# Engineering a Nanobody Against a Pseudomonas DUF1652 Protein

Target, a DUF1652 domain-containing protein from the Pseudomonas syringae group: MYSKPDLQRVLETAFLPSRCECVIAGETFSVKLFNPESGDIELYVTGMPLSDLASSRSIAHLVLSLREQRDLMAKMELSMRRLA

Starting nanobody (VHH): QVQLVESGGGSVQAGGSLRLSCAASGKTPGILFTGWFRQAPGKEREGVAALYTSTGNPYYADSVKGRFTVSLDNAKNTVYLQMNSLKPEDTALYYCAAALGPGYDERGGGRIYYWGQGTQVTVSA

Here is the predicted structure of the unmutated complex.
């Protein structure tokens, strides 16, 4: 059984070198990812089920998925600007 | 705070149509564009379509041009993806995402990307 502080610590460590803020609320959690150079928020995802944190494997998958989400949005934005 | 909720997914035969909706809850000043992404089983997530909120200018991936149409209902803060002439290869989990720009007054600055949880589309041969 993982405590909430332990889960937060694991998540924050897993995202390094990107700084993140993780909040657990009831049966869900949220993550904010910050740009390491500027300090700006790059991604904010809410409402994720705590089952995504059930194992180190699922946490590793989550980290990759969130980084992918950030990268996909940035790529889409560049594609849209090219057409303008 | 913005939350995106997708709906309209389901099962359909090849050649059929579906319309996905992405509703933004709350008051959401500063959204620059909203987009649709999809992830088929065993594949990487890819961009499908997007539009700028202010102009309505759309973007489409080559694989969906002519078949999919993205549109915006400003009164409902809802973005739609009309999917026509569906093919089995369109089977995927479809996600809505939004980008908030410099007009969004959140301390910390910068651009914020929001993502929904996804809605399943299944196209049978």

The site pairs a helix with a strand. The target helix presents hydrophobic Leu72, Met73, Met76 and Met80 alongside charged Glu77 and Arg81, while the target strand runs from Glu42 to Gly47. The starting binder covers the helix largely with aromatic side chains, and its CDR3 residue Tyr113 makes a backbone hydrogen bond to the strand.

All structures and binding outcomes here come from prediction rather than experiment. Numbering is sequential along each chain and follows no antibody scheme, and residues belong to the binder unless assigned to the target.

## 1. p.Tyr114Asn

As far as predicted binding goes, p.Tyr114Asn is neutral. The CDR3 tyrosine rests against target Tyr44, whereas the smaller, polar asparagine only grazes target Tyr44, Val45 and Thr46. Neighbouring Tyr113 gains packing against target Leu43, which may offset the loss. The starting design remains the current lead.

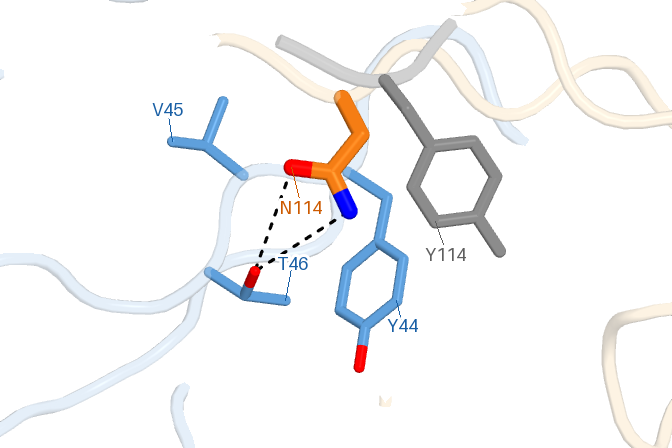
The p.Tyr114Asn substitution, with the old side chain gray, the new one orange, and target Tyr44, Val45 and Thr46 blue. In every panel, a dashed line is a polar contact in that particular model; the text follows the consensus of the predictions, so the two can differ.

## 2. p.Tyr104Lys

With p.Tyr104Lys in place, the target is predicted to be engaged less well than by the current lead. This CDR3 tyrosine has no stable contact with the target, yet the lysine variant cannot be placed reliably. The contacts do not explain the decline, and the substitution is set aside.

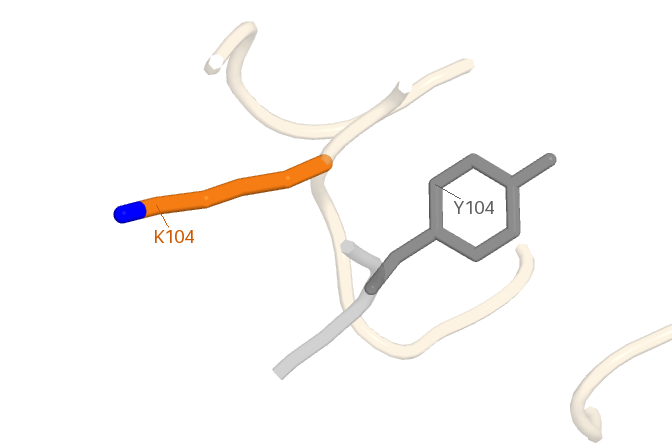
The p.Tyr104Lys substitution, with no target residue near enough to draw.

## 3. p.Gly108Pro

In mutant p.Gly108Pro, modelled binding is preserved. Flexible glycine and rigid proline both merely brush target Asp40 from CDR3. Tyr113 loses its backbone hydrogen bond with target Tyr44 at no evident net cost. The current lead is unchanged.

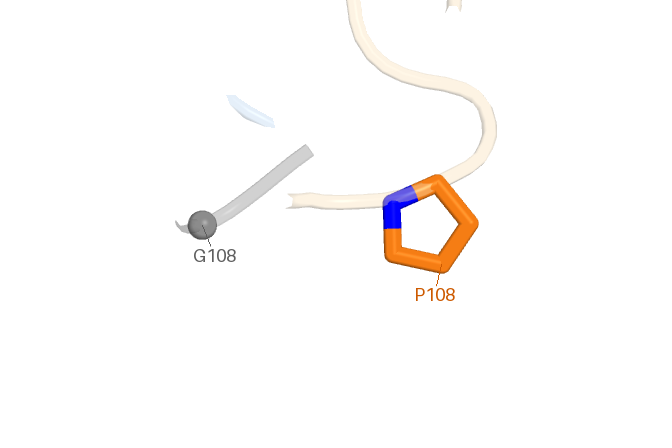
The p.Gly108Pro substitution, with the old binder laid onto the new pose and no target residue in drawing range.

## 4. p.Ala98Ser/p.Gly103Ala/p.Asp105Gly/p.Ile112Gly

With p.Ala98Ser/p.Gly103Ala/p.Asp105Gly/p.Ile112Gly, the binder is expected to bind more tightly. All four positions lie in CDR3. Residue 98 still skims target Met73, residues 103 and 105 make no lasting contact, and Gly112 gives up the isoleucine's packing against target Ile41. Elsewhere, Tyr113 settles against target Leu43 and Ala74, while Phe33 loses its packing with target Met80.

The loop may seat itself more favorably, but no single substitution can be credited. This design becomes the current lead.

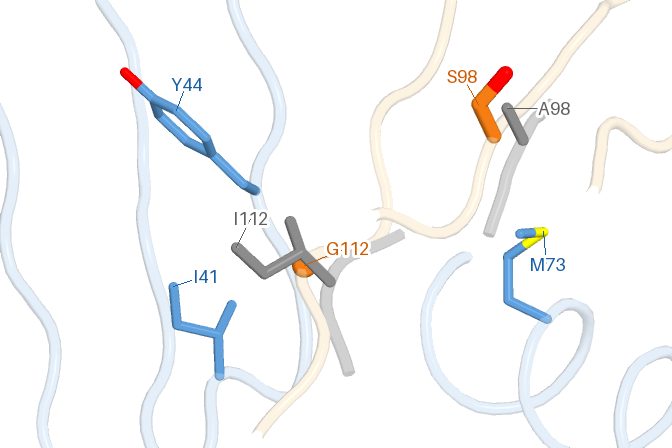
The p.Ile112Gly and p.Ala98Ser substitutions beside target Ile41, Tyr44 and Met73.

## 5. p.Asn57Asp/p.Gly105Asp/p.Glu106Gly/p.Gly112Ile

For computed binding, p.Asn57Asp/p.Gly105Asp/p.Glu106Gly/p.Gly112Ile is neutral. The restored Ile112 lies against target Ile41 and Tyr44, and Phe33 regains target Met80. In exchange, Arg45 loses a hydrogen bond to target Glu68, Arg111 its packing with target Glu77, and Tyr113 its packing with target Ala74. Residues 57 in CDR2 and 106 in CDR3 shed only glancing contacts, and residue 105 still has none. Gains and losses appear to balance, and the current lead stays.

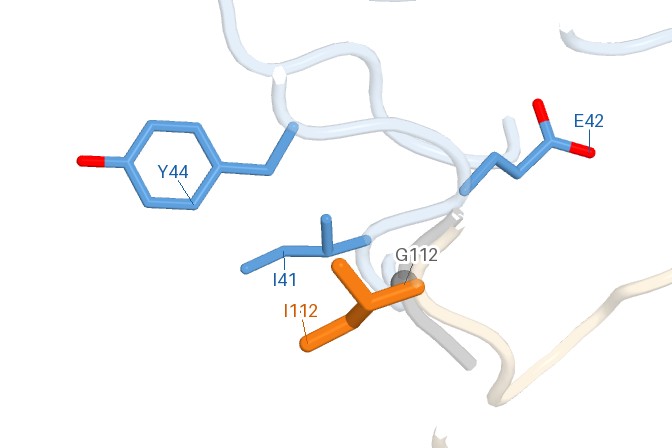
The p.Gly112Ile substitution beside target Ile41, Glu42 and Tyr44.

## 6. p.Tyr113Trp

With p.Tyr113Trp in place, predicted engagement is far worse than with the current lead. Tyr113 bridges strand and helix: it contacts target Leu43, Met73 and Ala74, pairs its backbone with target Tyr44, and hydrogen-bonds to target Glu77. Tryptophan is bulkier and lacks the hydroxyl, so it probably fits this junction poorly. No dependable complex emerges, and tyrosine is retained.

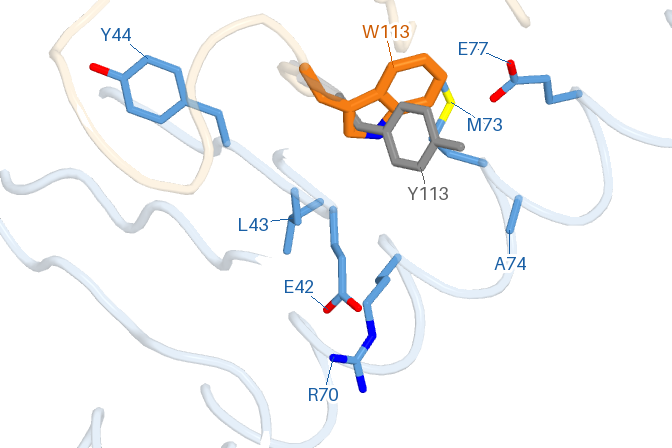
The p.Tyr113Trp variant laid onto the earlier pose, among target residues including Leu43, Tyr44, Met73 and Glu77.

## 7. p.Tyr52Trp

In mutant p.Tyr52Trp, predicted binding is enhanced. The CDR2 tyrosine rests on target Met80 alone, while tryptophan also reaches target Arg81. The broad indole ring suits both methionine and the long arginine side chain, a plausible source of the gain. Phe33 also recovers target Met80 and Gln117 packs against target Thr46, although Tyr113 loses target Leu43. Trp52 is carried forward.

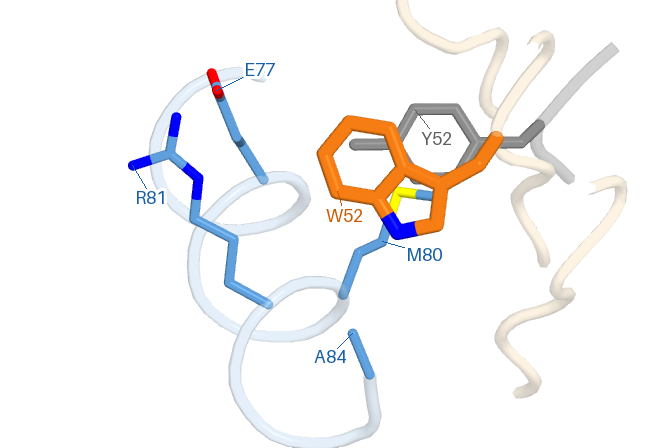
The p.Tyr52Trp substitution beside target Glu77, Met80, Arg81 and Ala84.

## 8. p.Tyr104Lys

With p.Tyr104Lys, the binder is now expected to bind more tightly. Neither residue holds a contact with the target, so the effect is presumably indirect. Framework Trp115 gains a backbone hydrogen bond with target Thr46, while Gly112 loses one with target Ile41 and Gln117 no longer packs against target Thr46.

The same substitution is unfavorable in design 2, so its effect depends on the surrounding sequence. Lys104 joins the current lead.

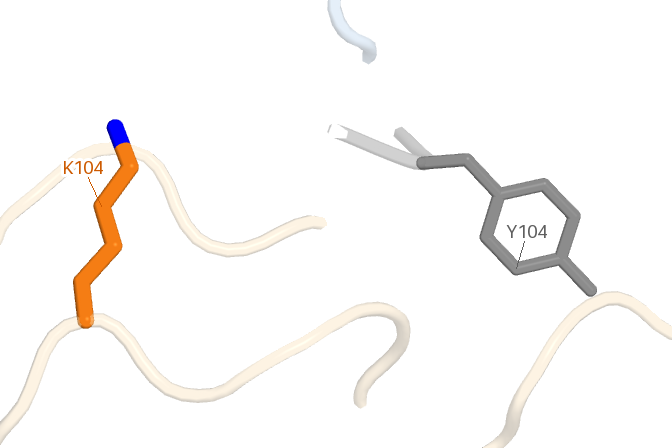
The p.Tyr104Lys substitution, with the old binder laid onto the new pose and no target residue close enough to show.

## 9. p.Ser98Glu

As far as modelled binding goes, p.Ser98Glu is strongly detrimental. Both residues only graze target Met73. Tyr113 gains contacts with target Leu43 and Glu77 but loses its backbone bond with target Glu42, while Tyr59 and Tyr114 lose packing with target Ser79 and Ile41, respectively. A longer, charged side chain beside the hydrophobic patch may shift the interface. Ser98 stays.

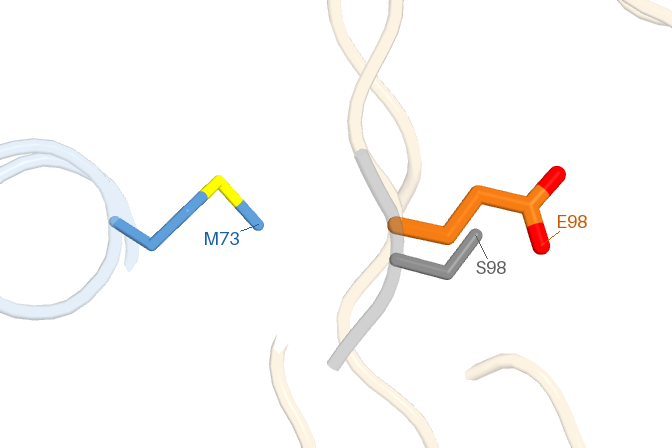
The p.Ser98Glu substitution beside target Met73.

## 10. p.Ala97Val/p.Gly112Arg/p.Tyr113Ser/p.Tyr114Trp

With p.Ala97Val/p.Gly112Arg/p.Tyr113Ser/p.Tyr114Trp in place, the target is predicted to be engaged far less well. In the current lead, Ala97 meets target Met73, Tyr113 lies against target Arg70 and Met73, and Tyr114 covers target Ile41 and Tyr44. The design removes the ring at 113 and enlarges three other CDR3 residues, any of which could spoil the fit. It yields no reliable pose and is dropped.

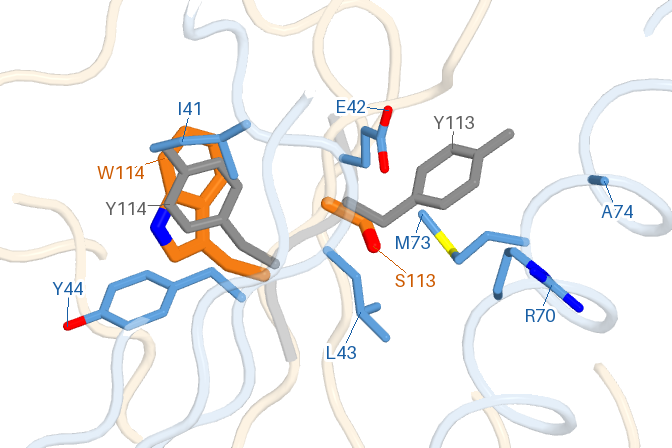
The p.Tyr113Ser and p.Tyr114Trp substitutions laid onto the earlier pose, near target Ile41, Tyr44, Arg70 and Met73.

## 11. p.Phe33Val

In mutant p.Phe33Val, computed binding is greatly diminished. Phe33 in CDR1 spans target Met73, Met76, Glu77 and Met80, about two turns of helix. Valine is also hydrophobic but is probably too short to cover this surface, and the variant finds no well-defined position on the target. Phenylalanine is kept.

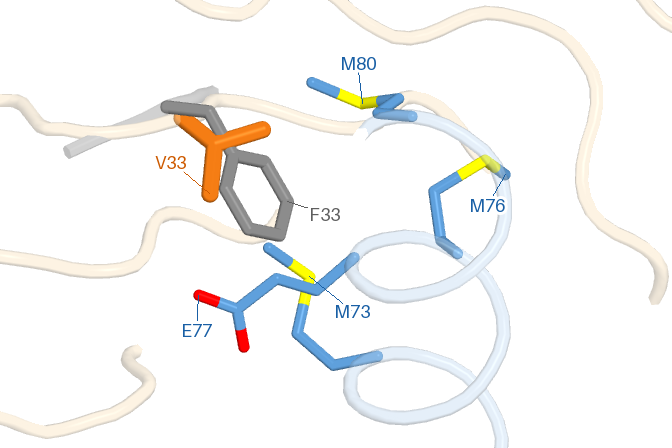
The p.Phe33Val substitution beside target Met73, Met76, Glu77 and Met80.

## 12. p.Glu106Trp/p.Gly112Tyr/p.Tyr113Val/p.Tyr114Ile

With p.Glu106Trp/p.Gly112Tyr/p.Tyr113Val/p.Tyr114Ile, the binder is expected to bind much less tightly. Aromatic rings appear at 106 and 112, which have little or no target contact, and disappear from 113 and 114, which line the target strand. Branched aliphatic residues may be poor replacements there, although this design cannot separate the effects. Its placement is uncertain, and the current lead stands.

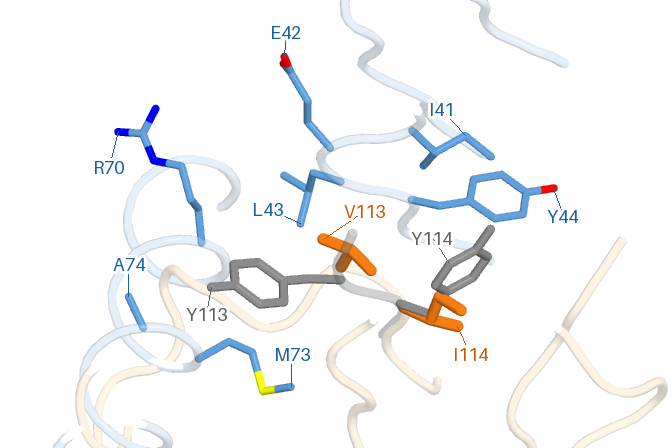
The p.Tyr113Val and p.Tyr114Ile substitutions laid onto the earlier pose, near target Ile41, Tyr44, Arg70 and Met73.

## 13. p.Leu32Val/p.Ala50Ser/p.Arg111Tyr/p.Tyr114His

For predicted binding, p.Leu32Val/p.Ala50Ser/p.Arg111Tyr/p.Tyr114His is highly detrimental. Tyrosine cannot reproduce the salt bridge from CDR3 Arg111 to target Glu77. Serine adds polarity where Ala50 meets target Met76 and Met80, histidine shrinks the ring that covers target Ile41 and Tyr44, and valine shortens peripheral Leu32. Without a trustworthy complex, their contributions remain unresolved. None is retained.

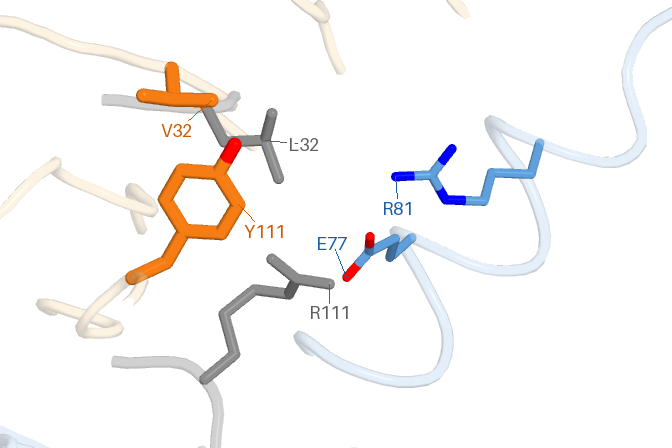
The p.Arg111Tyr and p.Leu32Val substitutions laid onto the earlier pose, beside target Glu77 and Arg81.

## 14. p.Phe33His/p.Ala97Met/p.Arg111Met/p.Gly112Gln

With p.Phe33His/p.Ala97Met/p.Arg111Met/p.Gly112Gln in place, modelled engagement is far worse than with the current lead. Histidine replaces a nonpolar ring facing the target methionines, Met97 may crowd target Met73, and Met111 has no charge to pair with target Glu77. Gln112 adds bulk near target Ile41 and Glu42. Any of these could explain why no convincing pose results, and the design is discarded.

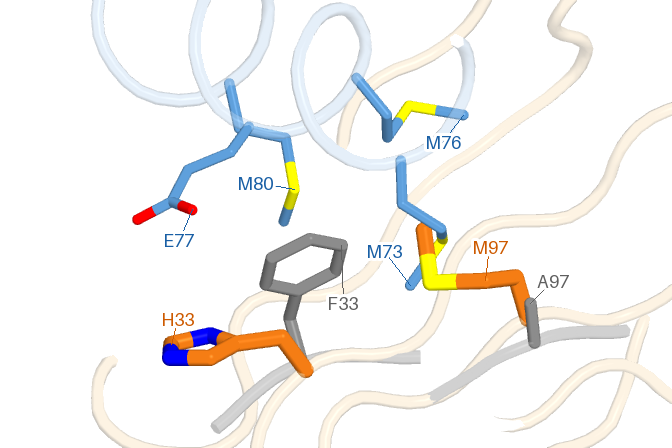
The p.Phe33His and p.Ala97Met substitutions laid onto the earlier pose, beside target Met73, Met76, Glu77 and Met80.

## 15. p.Tyr114Ile

In mutant p.Tyr114Ile, predicted binding is sharply diminished. Isoleucine keeps none of the tyrosine's packing against target Ile41 and Tyr44. Backbone hydrogen bonds also disappear on either side, from Tyr113 to target Glu42 and from Trp115 to target Thr46.

Asparagine is tolerated here in design 1, but the starting binder has neither of those bonds. The ring may therefore matter most once the strand pairing is extended. Tyr114 stays.

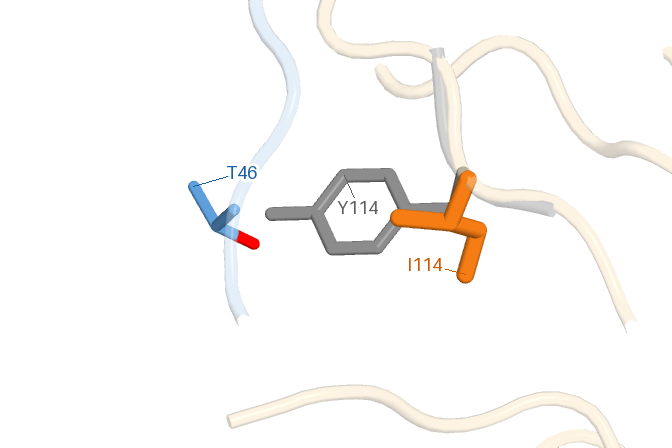
The p.Tyr114Ile substitution near target Thr46, with the old binder laid onto the new pose.

## 16. p.Tyr113Phe

With p.Tyr113Phe, the binder is expected to bind far less tightly. Only a hydroxyl is removed, yet the complex can no longer be modelled with confidence. Tyr113 hydrogen-bonds to target Glu77 in some designs, which suggests a polar role. That bond is not seen in the current lead, however, so the contacts do not fully explain the loss. Tyrosine is kept.

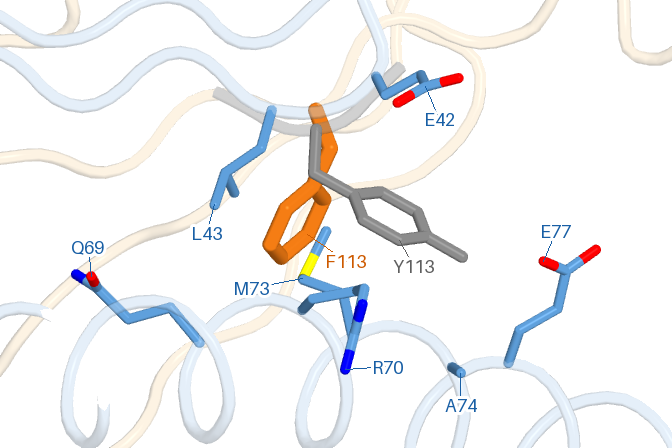
The p.Tyr113Phe variant laid onto the earlier pose, among target residues including Glu42, Arg70, Met73 and Glu77.

## 17. p.Ala50Phe

As far as computed binding goes, p.Ala50Phe is detrimental. The CDR2 alanine sits against target Met76 and Met80, and phenylalanine additionally reaches target Met73. Gln3 and Tyr113 gain contacts with target Thr46 and Glu77, respectively. However, Tyr59 loses packing with target Ser79 and Met80, and Tyr113 its backbone bond with target Glu42. The ring seems to make room at other residues' expense, and Ala50 is retained.

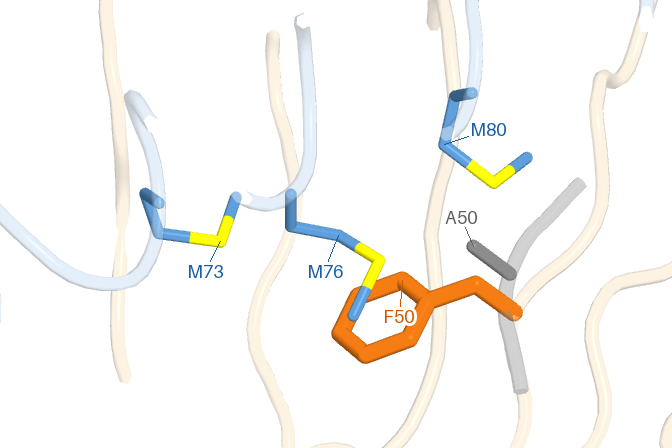
The p.Ala50Phe substitution beside target Met73, Met76 and Met80.

## 18. p.Trp52Met/p.Ala97Pro/p.Gly112Pro/p.Tyr113Phe

With p.Trp52Met/p.Ala97Pro/p.Gly112Pro/p.Tyr113Phe in place, predicted engagement is much poorer than with the current lead. The indole over target Met80 and Arg81 is removed, and two prolines constrain CDR3. No reliable pose is found, but p.Tyr113Phe has that effect alone, so little can be inferred about its companions. The current lead is unchanged.

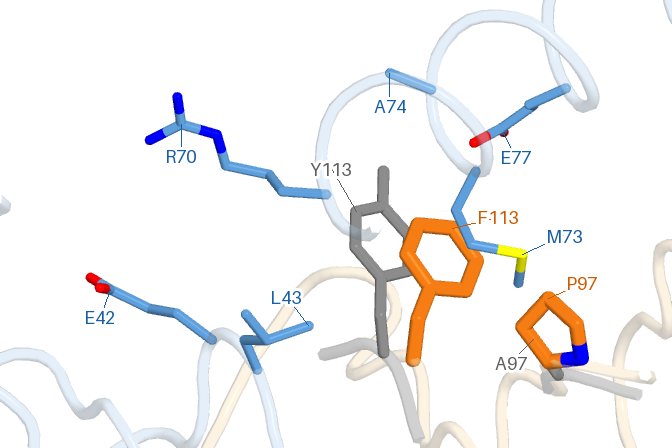
The p.Tyr113Phe and p.Ala97Pro substitutions laid onto the earlier pose, near target Glu42, Arg70, Met73 and Glu77.

## 19. p.Leu32Thr

In mutant p.Leu32Thr, modelled binding is greatly diminished. Leu32 in CDR1 only brushes target Glu77 and Arg81. Threonine loses even that, and Trp115 loses its backbone bond with target Thr46. Such light direct contact hardly accounts for so large a decline, so leucine may instead support the loop carrying Phe33. The substitution is not kept.

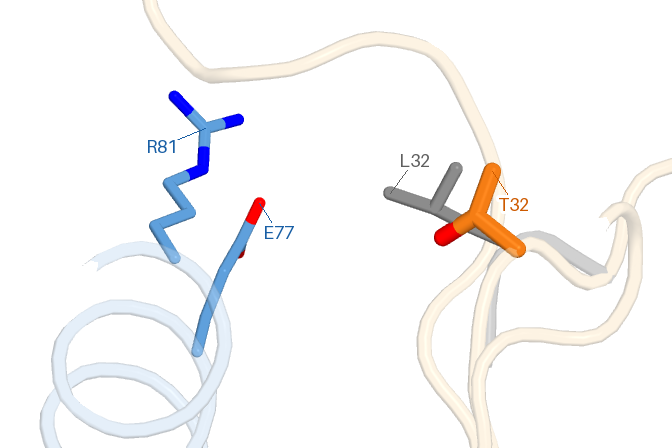
The p.Leu32Thr substitution beside target Glu77 and Arg81.

## The resulting binder

The best design overall is design 8: QVQLVESGGGSVQAGGSLRLSCAASGKTPGILFTGWFRQAPGKEREGVAALWTSTGNPYYADSVKGRFTVSLDNAKNTVYLQMNSLKPEDTALYYCASALGPAKGERGGGRGYYWGQGTQVTVSA

It carries p.Tyr52Trp/p.Ala98Ser/p.Gly103Ala/p.Tyr104Lys/p.Asp105Gly/p.Ile112Gly. It is predicted to bind far better than the starting nanobody, with moderate confidence in the modelled interface.

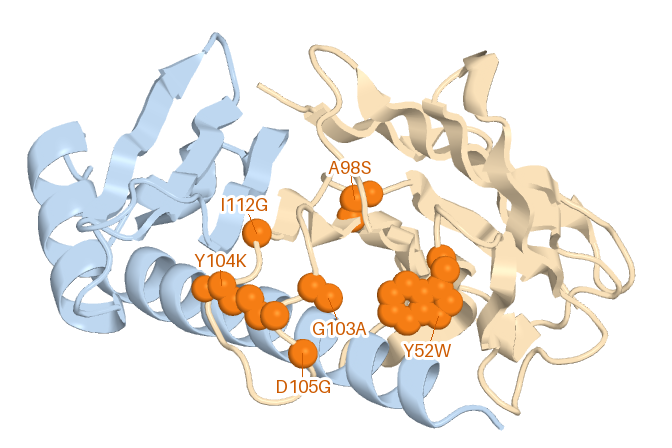
The whole final complex, with the target pale blue, the binder pale orange, and side chains that differ from the start as orange spheres.

## What this target wants from a binder

Along the helix, the predictions favor broad aromatic cover of the target methionines, with phenylalanine at 33 and tryptophan at 52. Phe37, Tyr59 and Trp115 complete this surface, though none is varied. Between the rings, small Ala50 is preferred to phenylalanine. Ala97 and the Arg111 salt bridge to target Glu77 appear worth keeping, but are changed only in combinations. Arg45 supplies a further salt bridge, to target Glu68.

Along the strand, the predictions favor backbone pairing of Tyr113 and Trp115 with target Glu42, Tyr44 and Thr46. Position 113 calls for tyrosine even over other aromatics, and the extended pairing fares much better with tyrosine than with isoleucine at 114.

The predictions disfavor shrinking Phe33, placing glutamate at 98 and exchanging Leu32 for threonine. They also caution against treating residues with little target contact as free to change, since even Lys104, which has no steady contact, is unfavorable in one background and favorable in another.